The chemical problem at this site was how to cover a small nonpolar patch ringed by carboxylates. The target, a putative pyridoxamine 5'-phosphate oxidase domain protein from Geobacteraceae, offered a strand and a helix whose isoleucine and valine side chains lay among polar and acidic neighbours.

Target sequence: MKLAELFPEGGRGIIATADAKGVVNQAVFAVPHVINEETLAWGFSEGRSLLNLRENPQASYLYLAPTRGYSGWRLTLTAKKEEREGEVLVSIREGARDAAGPQAGAALAAVVYFKVDEVRPLM

Starting 76-residue minibinder: SKLELSPDMTPDEAFEKFKSFIRELASSSGGSSESARKARFYFHKLKDDDGKTIFYFTAYYRNKNGRRRMSTAYFS

Backbone model:
């Protein structure tokens, strides 16, 4: 199964991050940008998740499929690169602006790229 | 329908095929083709950690239910 096929329309996602001491934070995150079969990306606002990733590159993304069952995926991720400018971030901001208005686009401070270390079914 | 990109394509050909694929998925409430014409497309040329080139395509469009969607593809 291709990585992009894991995230059908209508599901919900949560990213978990932790600081250097392992204090966990969770945030609701939309479907990722699938860069290739090994790399995902999201736009991040300033906040605890982004601060955590600068101290600890480990993350987990839980995706709940939009089915009636308990289907979905758990992804183990390592942050590899943060970009606070550039064409990819601009395009992600424009997508967020189109979807949720100018403040949603402007709130995105960075794009973070993650290596996908592991994919596991939710159940 | 399924997007298939041949390794024999140029990046520009792959991007055109991606755009055509998205335009077939994009439909507004009431069947207007205007939603397909207003889809936004982005072409990115990226490098991975090993220096390998990745061409990354994104699209923002309205789907058959009138909801905004983001779809992606990559080509290398």

All structures and binding effects here were predictions, and experiments might show something different.

The binder met the site with three strands. Broadly, the first faced the target's helix around Ser91, the second reached from that helix to the target's strand at His33 to Asn36, and the third brought two arginines to the acidic rim. Each mutant made two swaps in the baseline, the best binder so far.

## Mutant 1

Phenylalanine in place of His44, with leucine in place of Thr58, shifted predicted binding very favorably. On the first strand, Phe44 gave up histidine's hydrogen bond to the target's Ser91 but packed against that serine as well as Glu87 and Val88. On the second, Leu58 rested on the target's His33, which threonine had only grazed, while binder Tyr56 stopped packing there. Better nonpolar coverage probably helped, though neither swap could be credited alone. Both were carried forward.

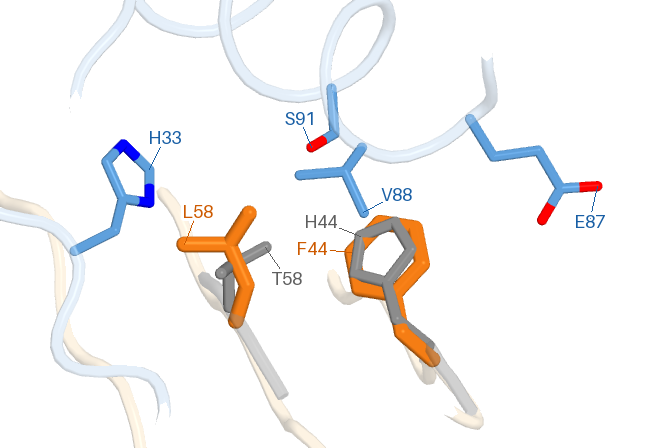
Phe44 and Leu58 with target His33, Glu87, Val88 and Ser91, showing old side chains in gray, new ones in orange and target residues in blue. Throughout, dashed lines are the polar contacts of just the one model drawn; a bond that most other predictions lack is treated as absent in the text.

## Mutant 2

With valine in place of Phe44 and arginine in place of Met70, expected binding was far weaker than the baseline's. The mutant could not be placed reliably. Valine may have been too short to cover the target's Glu87, Val88 and Ser91, and arginine put a charge where methionine had lain against target His33.

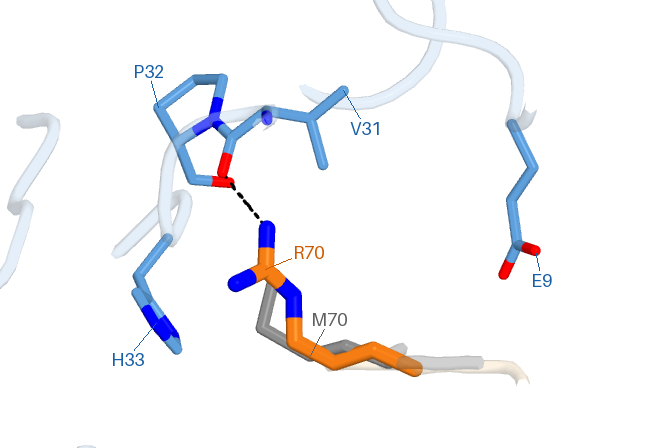
Arginine in place of Met70, with target Glu9, Val31, Pro32 and His33.

## Mutant 3

The predicted effect of leucine in place of Phe75 and glutamine in place of Ser76 was stronger binding. Neither side chain at position 75 touched the target steadily, but the terminal Gln76, presumably through its longer reach, made a hydrogen bond to target Asn36 that serine had lacked. Binder Tyr60 also gained packing on target His33, and binder Thr72 a hydrogen bond to the target's Val34 backbone. Both swaps joined the baseline.

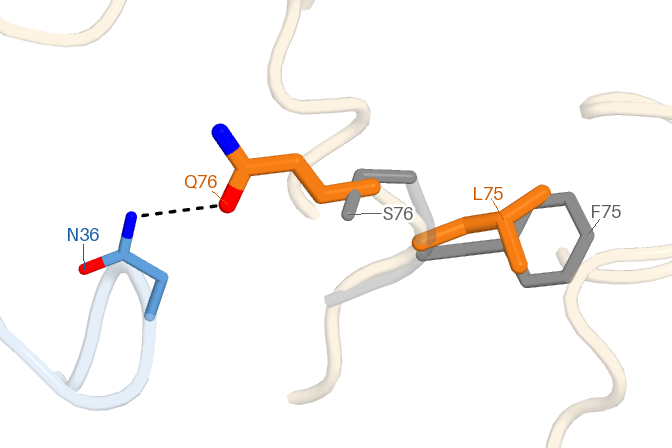
The Leu75 and Gln76 swaps, with target Asn36.

## Mutant 4

Leucine in place of Phe44, with isoleucine in place of Leu58, shifted modelled binding very unfavorably. Leu44 kept the target's Glu87 and Val88 but missed Ser91, while Ile58 still met His33. The contacts just gained by binder Tyr60 and Thr72 disappeared, suggesting that shape mattered as well as hydrophobicity.

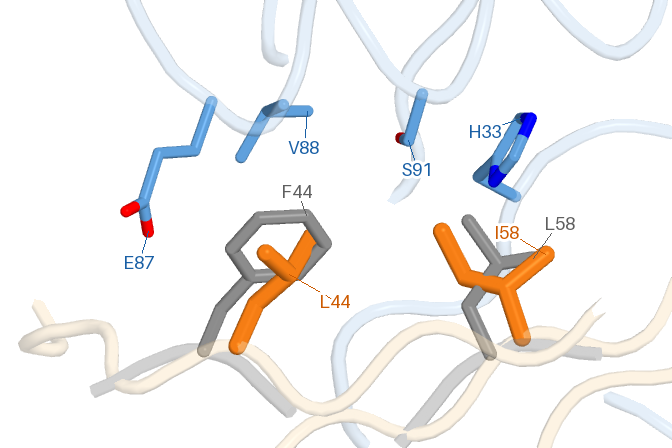
The Leu44 and Ile58 swaps, with target His33, Glu87, Val88 and Ser91.

## Mutant 5

For asparagine in place of Tyr60 and tyrosine in place of Arg69, expected binding fell far below the baseline's. No dependable complex emerged. Asparagine probably could not span the target's His33, Ser91 and Gly95 as the ring had, and a neutral tyrosine could not replace arginine's salt bridge to target Glu9.

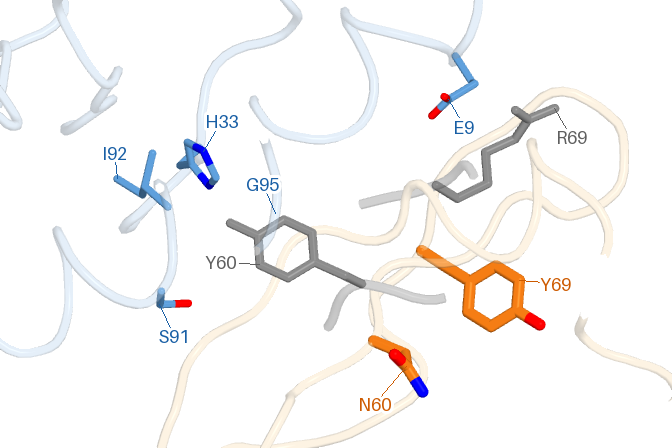
The Asn60 and Tyr69 swaps, with target Glu9, His33, Ser91 and Gly95.

## Mutant 6

Phenylalanine in place of Tyr42 and alanine in place of Tyr60 were predicted to weaken binding greatly. The binder's placement became uncertain. The swaps removed two hydroxyls, which had bonded to the target's Glu94 and Ser91 backbone respectively, and the whole ring at position 60. Any of these losses could have mattered.

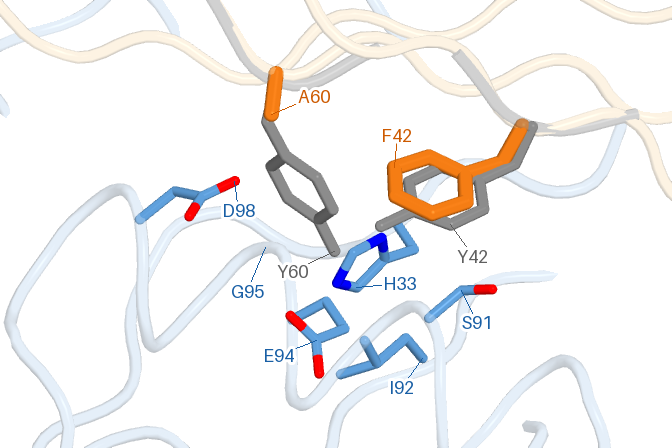
The Phe42 and Ala60 swaps, with target His33, Ser91, Glu94 and Gly95.

## Mutant 7

Glutamate in place of Leu46, with phenylalanine in place of Tyr56, shifted computed binding unfavorably. Position 46 remained at the fringe of the interface. Phe56 packed against the target's Val34 and Ile35 but lacked the hydroxyl that had bonded to His33. Binder Tyr60 picked up a hydrogen bond to that histidine while losing its bond to the target's Ser91 backbone, apparently a poor trade.

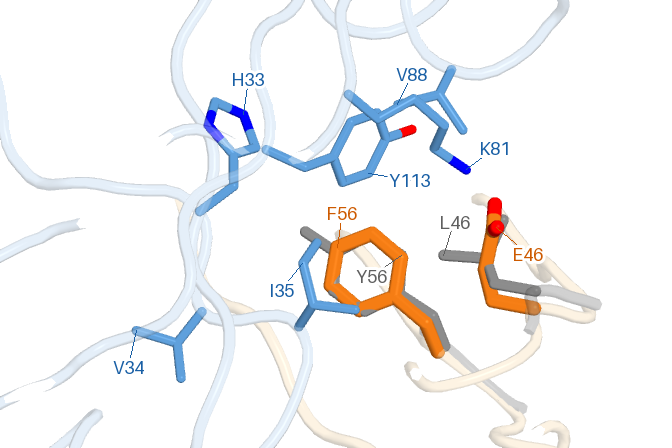
The Glu46 and Phe56 swaps, with target His33, Val34, Ile35 and Val88.

## Mutant 8

With histidine in place of both Leu46 and Arg69, expected binding was much weaker than the baseline's. His46 found new packing on the target's Tyr113. His69 still touched target Glu9 but made no salt bridge, and that loss may have outweighed the gain, histidine being mostly uncharged at neutral pH.

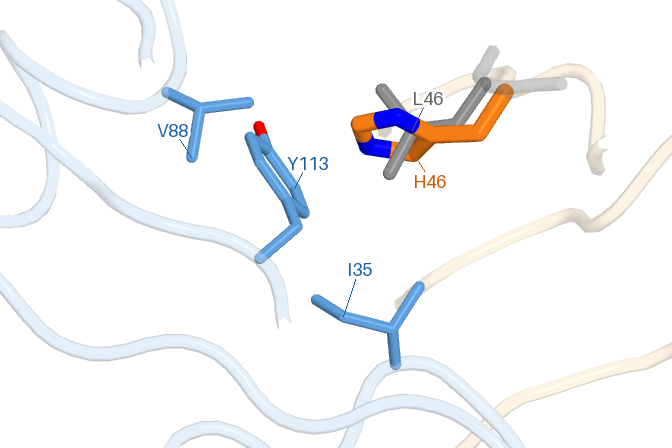
Histidine in place of Leu46, with target Ile35, Val88 and Tyr113.

## Mutant 9

The predicted effect of asparagine in place of Arg69 and glutamine in place of Tyr74 was far weaker binding. The new contacts could not be trusted, but the third strand had lost its charge opposite target Glu9 and a ring covering target Ile35, Asn36 and Glu37. Amides seemed poor substitutes.

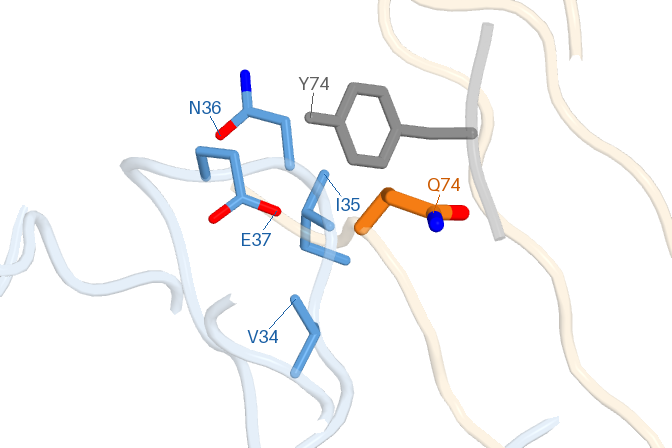
Glutamine in place of Tyr74, laid onto the baseline pose, with target Ile35, Asn36 and Glu37.

## Mutant 10

Threonine in place of Phe44, with valine in place of Thr72, moved predicted binding sharply downward. No convincing arrangement was found. Threonine offered little surface to the target's helix, and valine, though shaped like the threonine it replaced, had no hydroxyl for the target's Val34 backbone.

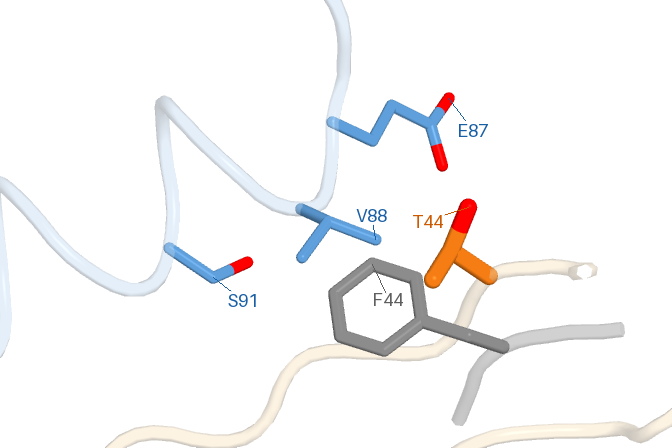
Threonine in place of Phe44, with target Glu87, Val88 and Ser91.

## Mutant 11

For methionine in place of Phe44 and glutamate in place of Arg69, expected binding was far below the baseline's. The geometry was unresolved. Glutamate would plausibly repel the target's Glu9, which arginine had attracted, and flexible methionine may have covered the helix less well than a rigid ring.

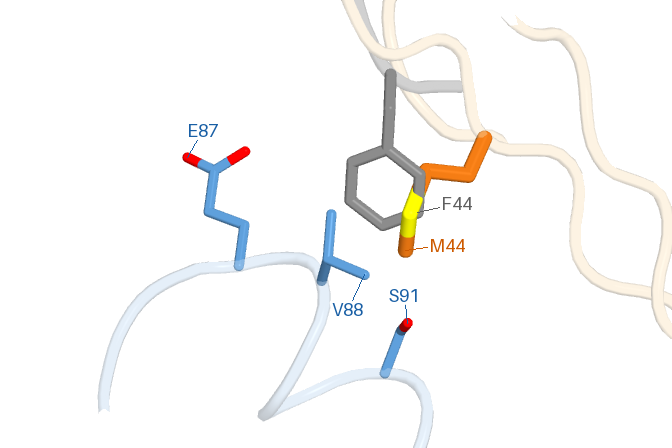
Methionine in place of Phe44, laid onto the baseline pose, with target Glu87, Val88 and Ser91.

## Mutant 12

Histidine in place of Lys2 and asparagine in place of Arg68 were predicted to make binding much weaker. The mutant had no well-defined position on the target. Loop residue Lys2 had formed a salt bridge with target Glu5, and Arg68 another with target Asp98, so the acidic rim probably contributed real attraction.

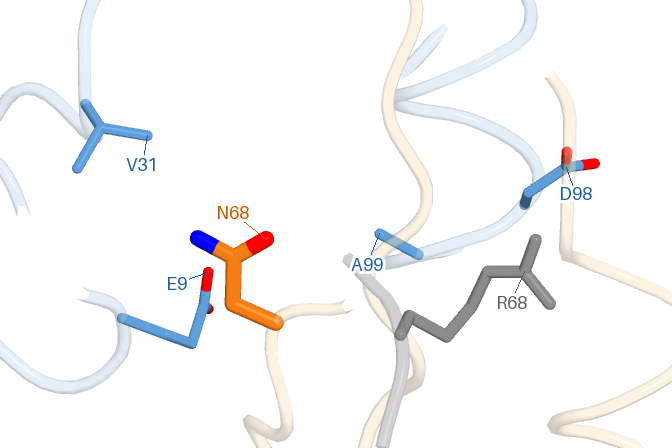
Asparagine in place of Arg68, laid onto the baseline pose, with target Asp98 and Ala99.

## Mutant 13

Alanine in place of Leu58, with serine in place of Thr72, shifted modelled binding unfavorably. Alanine fell short of the target's His33, and serine only brushed Val34, without threonine's hydrogen bond. Binder Tyr60 also let go of target Ser91, as though trimming these side chains had loosened the surrounding fit.

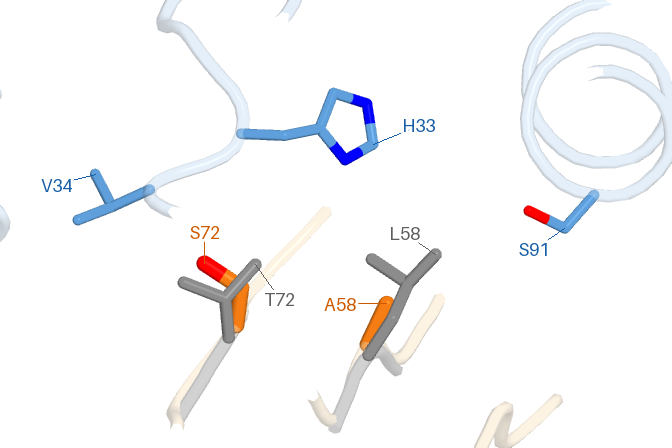
The Ala58 and Ser72 swaps, with target His33, Val34 and Ser91.

## Mutant 14

With valine in place of Tyr56 and phenylalanine in place of Tyr60, expected binding was far weaker than the baseline's. The structure was too uncertain to read. The second strand had lost one ring and its hydroxyls for the target's His33 and Ser91 backbone, a plausible cause.

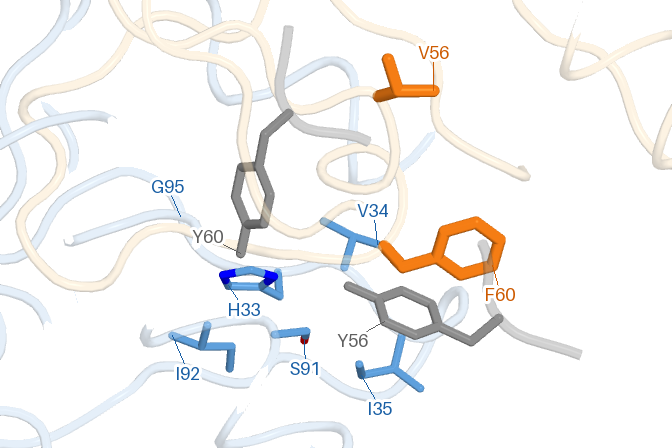
The Val56 and Phe60 swaps, laid onto the baseline pose, with target His33, Ile35 and Ser91.

## Mutant 15

The computed effect of glutamine in place of Tyr42 and isoleucine in place of Phe44 was much weaker binding. Gln42 bonded to the target's Ser91 but abandoned Glu94, while Ile44 reached only Glu87 and Val88. Binder Tyr60 lost packing too. Two rings apparently covered this helix better than their smaller replacements.

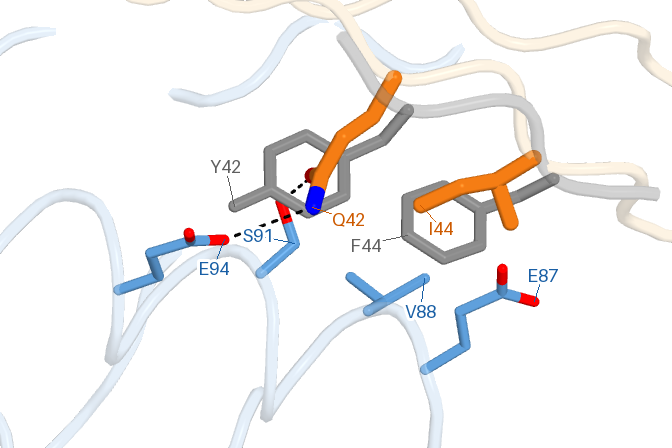
The Gln42 and Ile44 swaps, with target Glu87, Val88, Ser91 and Glu94.

## Mutant 16

Tyrosine in place of Phe44, with phenylalanine in place of Tyr60, shifted predicted binding very unfavorably. Merely moving a hydroxyl between rings left no credible complex. It may have been unwelcome beside the target's Val88, missed at the Ser91 backbone, or both.

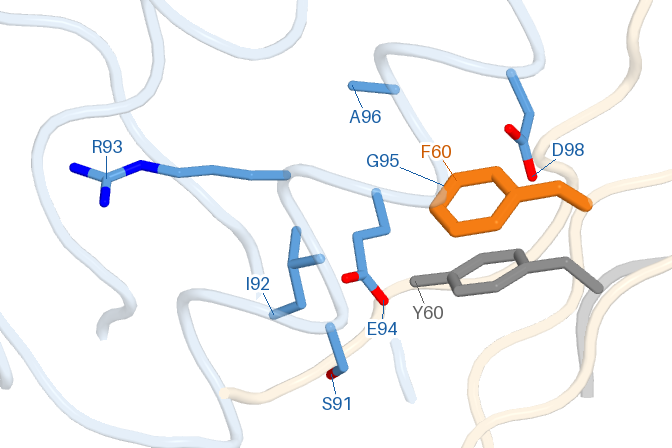
Phenylalanine in place of Tyr60, laid onto the baseline pose, with target Ser91, Ile92 and Gly95.

## Mutant 17

For lysine in place of Leu46 and phenylalanine in place of Tyr74, expected binding was much poorer than the baseline's. Lys46 gained a salt bridge to the target's Glu83 and a hydrogen bond to Tyr113, but approached its like-charged Lys81. Phe74 kept the ring's packing and lost the hydrogen bond to target Glu37. Repulsion or that lost bond may have outweighed the gains.

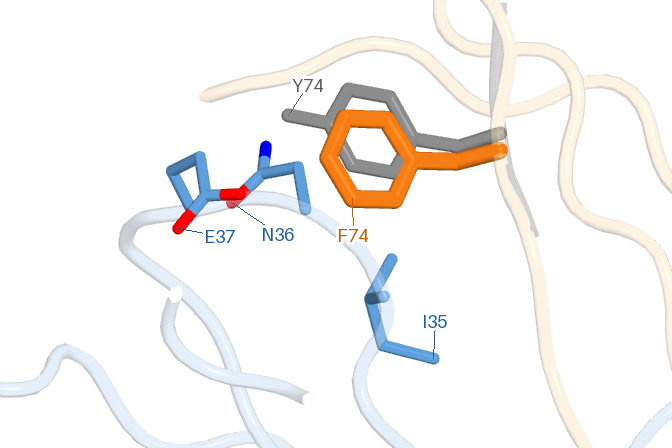
Phenylalanine in place of Tyr74, with target Ile35, Asn36 and Glu37.

## Mutant 18

Serine in place of Lys2 and leucine in place of Tyr56 were predicted to weaken binding severely. The binder's orientation was in doubt, but serine could not supply lysine's charge to target Glu5, nor leucine tyrosine's hydrogen bond to target His33.

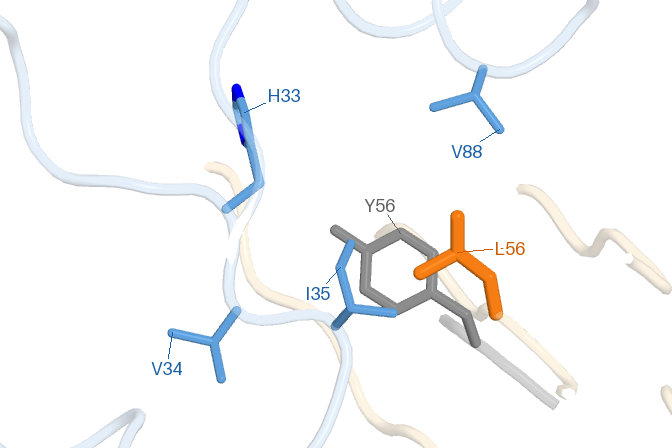
Leucine in place of Tyr56, with target His33, Val34, Ile35 and Val88.

## Mutant 19

Lysine in place of Phe44, with histidine in place of Arg68, shifted modelled binding steeply for the worse. No trustworthy interface resulted. Positive charge had left a position paired with the target's Asp98 and appeared at one facing Val88, where burying it would probably be costly despite the neighbouring Glu87.

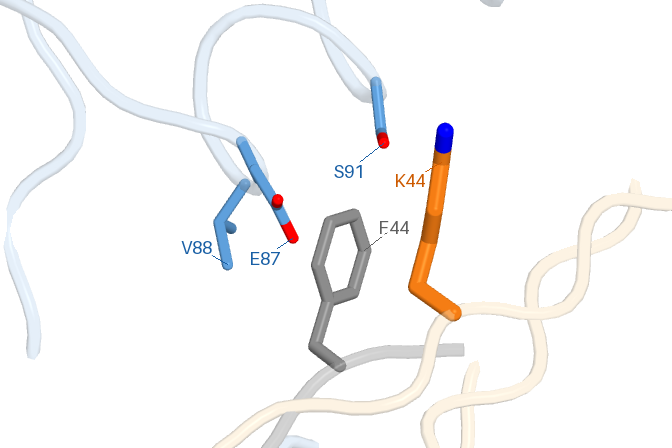
Lysine in place of Phe44, with target Glu87, Val88 and Ser91.

## What the target wanted

The best design was mutant 3, carrying Phe44, Leu58, Leu75 and Gln76, with predicted binding far stronger than the start's.

Its sequence: SKLELSPDMTPDEAFEKFKSFIRELASSSGGSSESARKARFYFFKLKDDDGKTIFYFLAYYRNKNGRRRMSTAYLQ

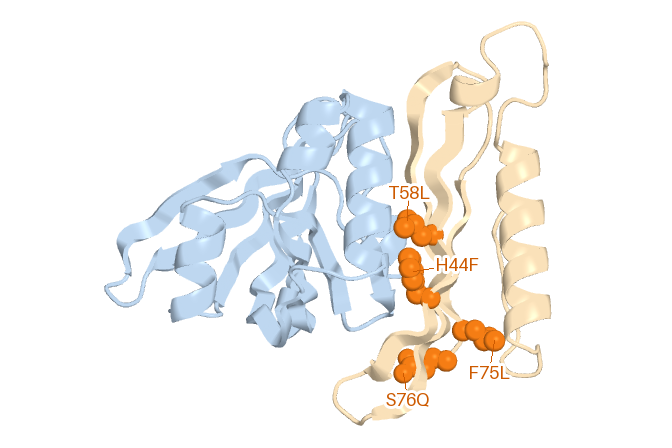
The whole complex, with the target pale blue, the binder pale orange and side chains changed from the start as orange spheres.

The predictions favored a nonpolar centre, with binder Phe44 against the target's Glu87, Val88 and Ser91, and binder Leu58 against target His33. Around it they favored tyrosines that both packed and hydrogen-bonded: binder positions 42, 56, 60 and 74 bonded respectively to the target's Glu94, His33, Ser91 backbone and Glu37. Binder Thr72 and Gln76 added hydrogen bonds along the target's strand, while binder Lys2, Arg40, Arg68 and Arg69 supplied positive charge for the target's Glu5, Asp98 and Glu9.

Because swaps came in pairs, each single-position preference remained an inference. Taken together, the predictions argued against aliphatic or polar side chains at binder position 44, stripping the interface tyrosines of rings or hydroxyls, and neutralizing or reversing the positive rim. New contacts from position 46 never made up for the losses that accompanied them.